The surface that this minibinder covered on its target, large ribosomal subunit protein bL12c from flowering plants (Mesangiospermae), was a helical patch of leucine and isoleucine, bordered by lysines, an arginine and a glutamate. All structures and binding effects described here were predicted by computation, and none was measured.

Target sequence: MGINRYGPAGSAPGLQSPSSAAGGASSAPAAAKEKTAFDVKLEKFDSAAKLKVIKEIRAFTDLGLKEAKDLVEKTPAVVKKGVTKEEAEKIVEKLKAVGATVVLE

Starting binder, 85 residues: SSAAARRLRRRMWRVFEREPEEVKETVRRAARLLGRERVERTLDRIIRRFVERGIEDPDLVLIAFIMRLEAMIAAVEAEEEPPDQ

Predicted starting complex, target first:
């Protein structure tokens, strides 16, 4: 009763044509426009927010107290690398809420 | 209130117990150089200030406390060299 889809197997003879155009069609993936991993960069922060920024960085990283303090003091700096868009947005929201200016790269 | 301050201090020490040895050594060194009573007064002042501002976050208290102790240690160690004045 169920409908089974054998799309890859049913279209196997046609797969060679896309492969033969791969040299030109390699740009067909829009990978350069759609990022799947982001680096969160702390650009600056209000001096009154320094302690809260340090706390948030410790929440997102494995850094100890002194390491997080040092990172914040050498801003601008990347605070976390290679996170998903969902995680990056959570980090940006929390850092902005405590008075930081944050950029995704 | 005094109850809020005591609760915040207790929670700060609980967070502190999970810190790496390097952080614990900072407090021990401050106690050796400044005396335990001065270290305790430093923490009391920070906690009082935070409670007055409605801040009951033990992680923020710990961070402020350690940063202040490190500054005080540095000041004392600079005084062990004769001043150039």
């Amino acid at each position: 009763m169920g409908i089974n889809r054998y799309g890859p197997a049913g279209s196997a003879p046609g797969l060679q044509s896309p492969s033969s155009a791969a040299g030109g069609a390699s740009s067909a993936p829009a990978a350069a426009k759609e990022k799947t991993a982001f680096d969160v960069k702390l650009e600056k922060f209000d001096s009154a927010a320094k302690l809260k920024v340090i706390k948030e960085i410790r929440a997102f990283t494995d850094l100890g107290l002194k390491e997080a303090k040092d990172l914040v003091e050498k801003t601008p700096a990347v605070v976390k690398k290679g996170v998903t868009k969902e995680e990056a947005e959570k980090i940006v929201e929390k850092l902005k809420a405590v008075g930081a200016t944050v950029v995704l790269e | 209130s005094s109850a809020a301050a005591r609760r915040l201090r207790r929670r700060m020490w609980r967070v502190f117990e999970r810190e790496p040895e390097e952080v614990k050594e900072t407090v021990r060194r401050a106690a050796r150089l400044l005396g335990r009573e001065r270290v305790e007064r430093t923490l009391d002042r920070i906690i009082r200030r935070f409670v007055e501002r409605g801040i009951e976050d033990p992680d923020l208290v710990l961070i402020a406390f350690i940063m202040r102790l490190e500054a005080m240690i540095a000041a004392v160690e600079a005084e062990e060299e004769p001043p150039d004045q």

The binder met this patch mainly through helix 4, with further contacts from helix 2 and the loops. Each variant was built on the best design up to that point, the baseline, and compared with it.

The first swap was E22D, in helix 2. Binder Glu22 lay against target Lys66, forming a salt bridge and a backbone hydrogen bond. With this swap made, predicted binding was comparable, and the baseline stayed. Asp22 still rested on Lys66 but lost the polar links and sat near the like-charged target Glu67, so those links probably contributed little.

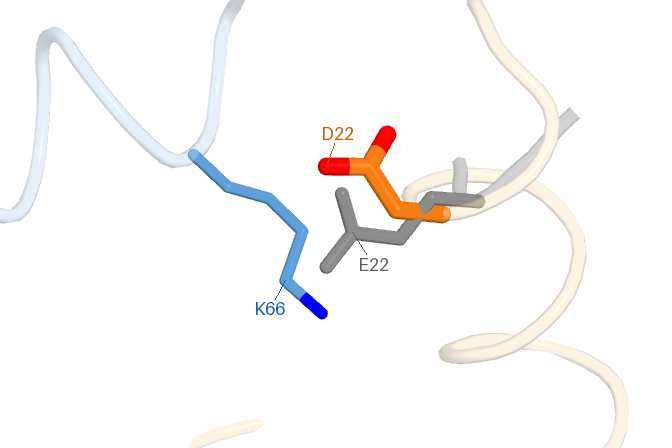
E22D beside target Lys66, with the old side chain gray, the new one orange and the target's residues blue. Dashes in these pictures mark polar contacts in a single prediction; the text counts only contacts that most of the models share.

Consider next R28K, also in helix 2, where binder Arg28 had no steady contact with the target. It hurt predicted binding. The variant could not be placed confidently on the target, and the contacts did not explain why.

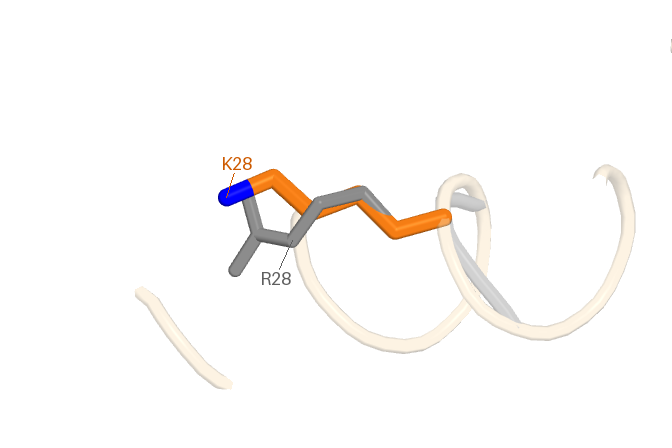
R28K overlaid on the baseline pose, with no target residue near enough to draw.

E22I removed the charge with which binder Glu22 paired with target Lys66. Note that it left expected affinity about as it was. Ile22 kept the packing on Lys66, while binder Asp57 stopped packing against target Lys55. Again, the salt bridge from position 22 appeared dispensable.

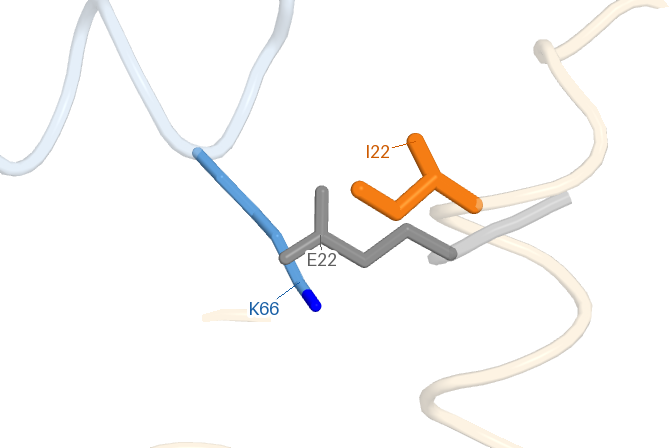
E22I beside target Lys66.

M67W changed a helix 4 methionine that lay against target Lys50, Leu51 and Lys69. Carrying it, the binder was predicted to attach less firmly. No reliable pose emerged, and a rigid indole may have been too bulky for space that a flexible chain had filled.

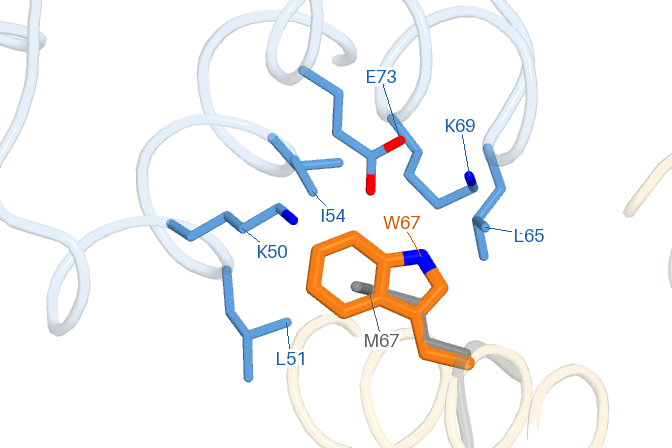
M67W overlaid on the baseline pose, among target Lys50, Leu51, Ile54, Leu65, Lys69 and Glu73.

E22Y, I63L and A64I came together. Binder Glu22 paired with target Lys66; in helix 4, Ile63 nestled among target Leu51, Ile54, Lys55 and Leu65, and Ala64 grazed Leu51. With all three made, modelled binding was poorer. The pose was uncertain, and although reshaping the nonpolar contact may have spoiled the fit, no single swap could be blamed.

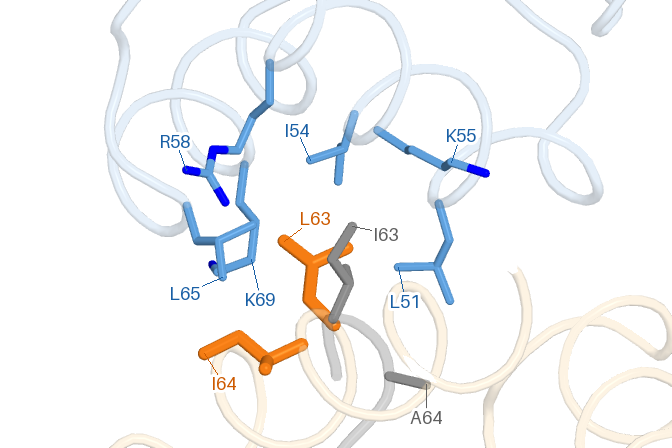
I63L and A64I among target Leu51, Ile54, Lys55, Arg58, Leu65 and Lys69.

Now take L60R, I63A and E70Y, all in helix 4. Binder Leu60 covered target Leu51, Lys52 and Lys55, Ile63 sat in the nonpolar patch, and Glu70 formed a salt bridge with target Lys66. The combination hurt predicted binding and gave no dependable pose. Lost nonpolar bulk and a lost acid were both plausible causes.

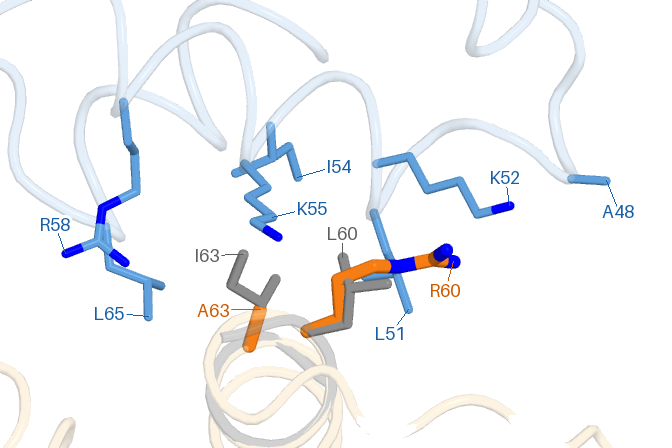
I63A and L60R overlaid on the baseline pose, near target Leu51, Lys52, Ile54, Lys55 and Leu65.

L60R was then made alone, replacing the leucine that touched target Leu51, Lys52 and Lys55. Computed affinity stayed about level. Arg60 lost Leu51 and brought a like charge near Lys52, yet still lay along Lys52 and Lys55, perhaps using its long carbon stem much as leucine had. This pointed to I63A, E70Y or the combination as the source of the previous loss.

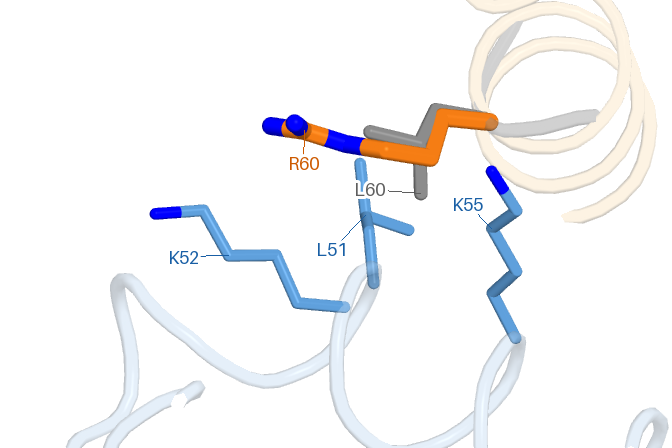
L60R beside target Leu51, Lys52 and Lys55.

M67F put a phenyl ring where binder Met67 touched target Lys50, Leu51 and Lys69. With this ring, the binder was expected to hold less firmly. Its placement was unresolved, as with tryptophan, which suggested that aromatic bulk suited this lysine-flanked site poorly.

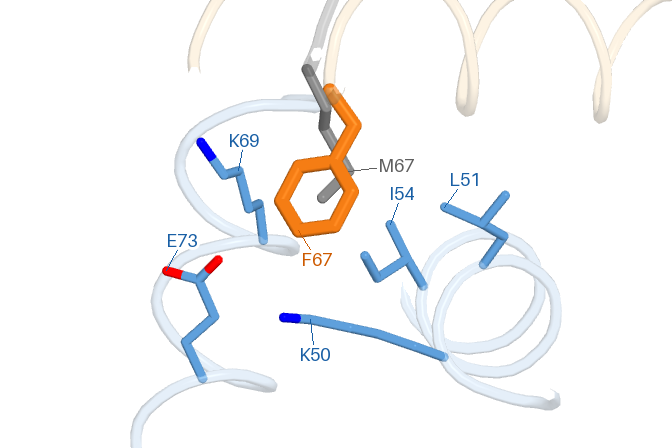
M67F among target Lys50, Leu51, Ile54, Lys69 and Glu73.

E22D, D57H and E70D were combined, still on the starting design. Binder Glu22 and Glu70 both paired with target Lys66, and the loop residue Asp57 leaned on target Lys55 in a salt bridge. With these swaps made, predicted binding was better, and all three entered the baseline.

Asp22 kept its packing on Lys66, and Asp70 bridged both Lys66 and target Lys69. His57 only brushed Lys55, which gained a salt bridge from binder Asp59. Since E22D alone had been neutral, the wider pairing of Asp70 was an attractive explanation, but no variant isolated it.

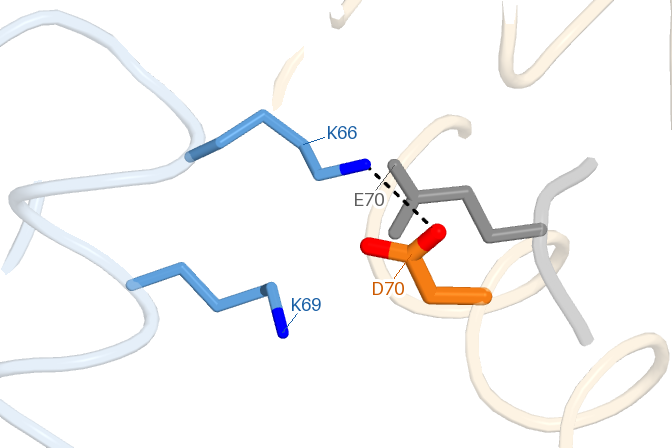
E70D beside target Lys66 and Lys69.

Turn to D59E, in helix 4, where binder Asp59 now both touched and paired with target Lys55. It helped modelled binding and was carried forward. Glu59 stayed against Lys55 but formed its salt bridge with target Arg58. The extra methylene probably let the carboxylate reach a better partner.

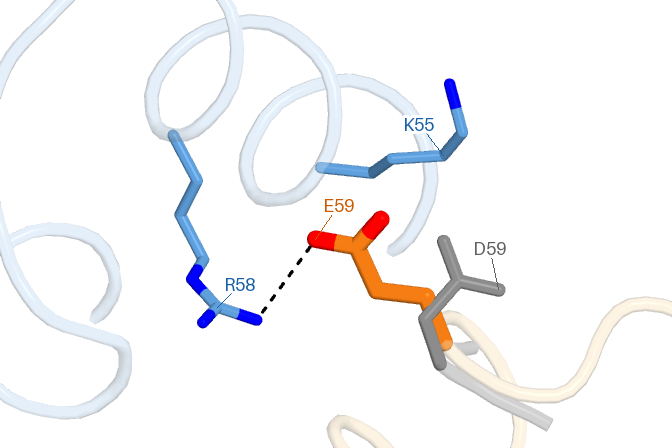
D59E beside target Lys55 and Arg58.

M67Q replaced a methionine that, in this baseline, contacted target Lys50, Ile54 and Lys69. Note that predicted affinity was essentially unchanged, so the swap was not kept. Gln67 lay against both lysines and hydrogen-bonded to Lys50, a gain that may have offset the lost contact with Ile54.

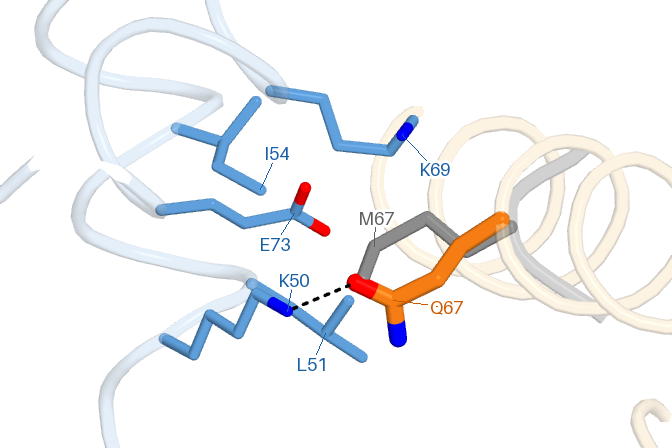
M67Q among target Lys50, Leu51, Ile54, Lys69 and Glu73.

D22G, L60Y and I63V formed the next variant. Binder Asp22 rested on target Lys66, Leu60 on target Leu51, Lys52 and Lys55, and Ile63 on target Leu51, Ile54, Lys55 and Leu65. Carrying all three, the binder was predicted to attach far less firmly, with no trustworthy pose. Glycine could have loosened helix 2, tyrosine crowded the interface, or valine underfilled it, but these effects could not be separated.

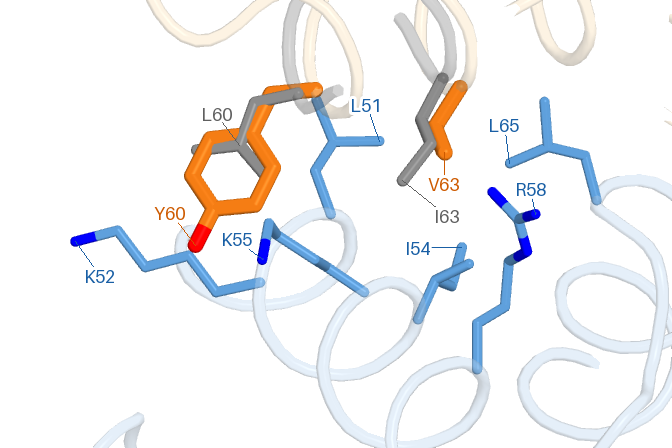
I63V and L60Y among target Leu51, Lys52, Ile54, Lys55, Arg58 and Leu65.

H57Q altered the binder's loop histidine, which by then had no consistent target contact. With the swap made, expected binding was comparable, and histidine stayed. Gln57 only skimmed target Lys55, probably too lightly to matter.

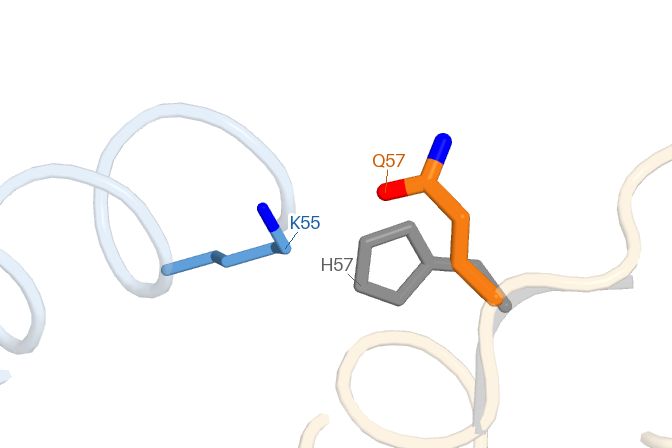
H57Q beside target Lys55.

Consider D22Y, at the helix 2 aspartate that lay against target Lys66. It hurt predicted binding severely, and the binder could not be positioned reliably. Glutamate, aspartate and isoleucine had all been tolerated here, so the size of the ring was a likelier cause than the loss of charge.

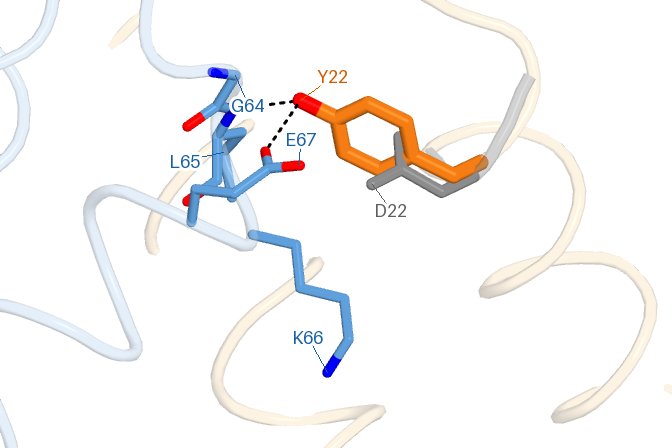
D22Y near target Gly64, Leu65, Lys66 and Glu67.

M67D placed a short acid where binder Met67 met target Lys50, Ile54 and Lys69. It improved computed affinity and joined the baseline. Asp67 formed salt bridges with Lys50 and Lys69, and both it and binder Asp70 packed against Lys69. These gains apparently outweighed the nearby like charge of target Glu73. With aromatics worse and glutamine neutral, the site seemed to reward negative charge over bulk.

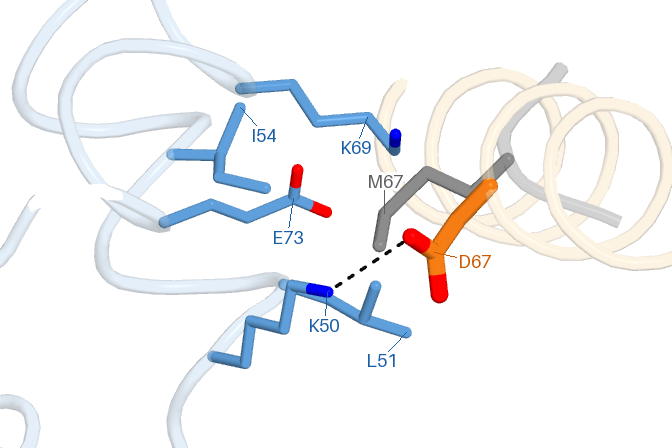
M67D among target Lys50, Leu51, Ile54, Lys69 and Glu73.

F50D lay in helix 3, where binder Phe50 made no lasting contact with the target. Bearing it, the binder was expected to hold about as firmly, and the baseline stood. Asp50 found no steady partner either, and binder Ala64 lost its packing on target Leu51. An added acid evidently offered little without a basic residue to pair with.

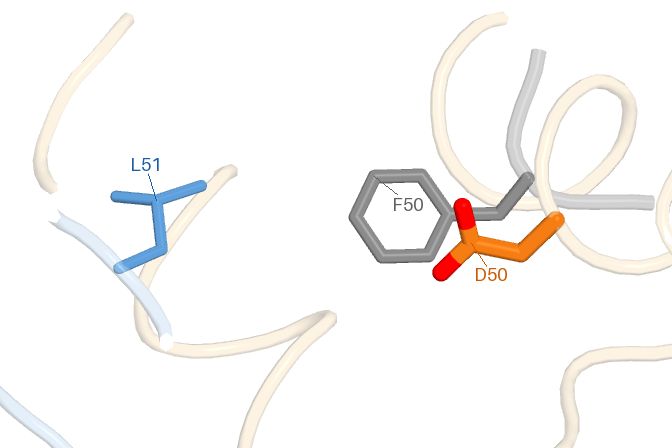
F50D with target Leu51.

T26Q lengthened a helix 2 residue, binder Thr26, that hydrogen-bonded to target Lys66. With this swap made, predicted binding was far poorer. Gln26 scarcely reached Lys66, and binder Asp70 also lost its salt bridge to that lysine. The short threonine probably held Lys66 where the aspartate could pair with it.

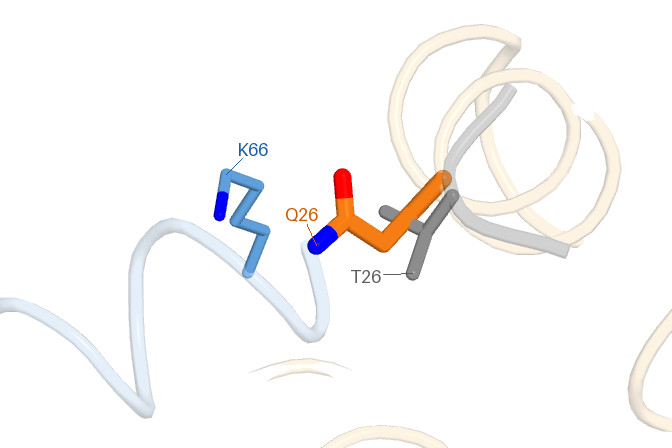
T26Q beside target Lys66.

The best design overall carried E22D, D57H, D59E, M67D and E70D. Its predicted binding was far better than that of the start, and its interface was modelled with confidence.

Final sequence: SSAAARRLRRRMWRVFEREPEDVKETVRRAARLLGRERVERTLDRIIRRFVERGIEHPELVLIAFIDRLDAMIAAVEAEEEPPDQ

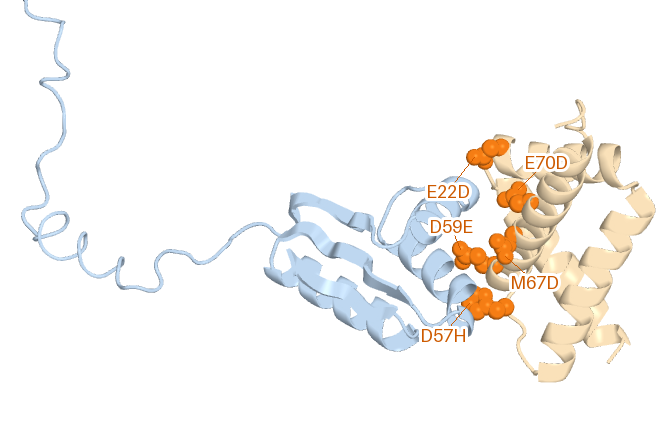
The final complex, with the target pale blue, the binder pale orange and the side chains that differ from the start as orange spheres.

Taken together, the predictions favored a nonpolar center with well-placed acids around it. Binder Leu60, Leu62, Ile63, Ala64 and Ile66 covered target Leu51, Ile54 and Leu65 and the neighboring lysine stems. Every variant that changed Ile63 fared worse, although it was never changed alone, whereas position 60 tolerated arginine. At the rim, the favored residues were glutamate at 59, joining binder Glu19 at target Arg58, and aspartate at 67, between target Lys50 and Lys69. Aspartate at 70, gained only in combination, spanned target Lys66 and Lys69, while threonine at 26 supplied a hydrogen bond to Lys66.

Binder position 22 accepted an acid or isoleucine, and position 57 either histidine or glutamine. The predictions argued against aromatic rings at 22 and 67, glutamine at 26 and, for reasons the contacts left unclear, lysine at 28.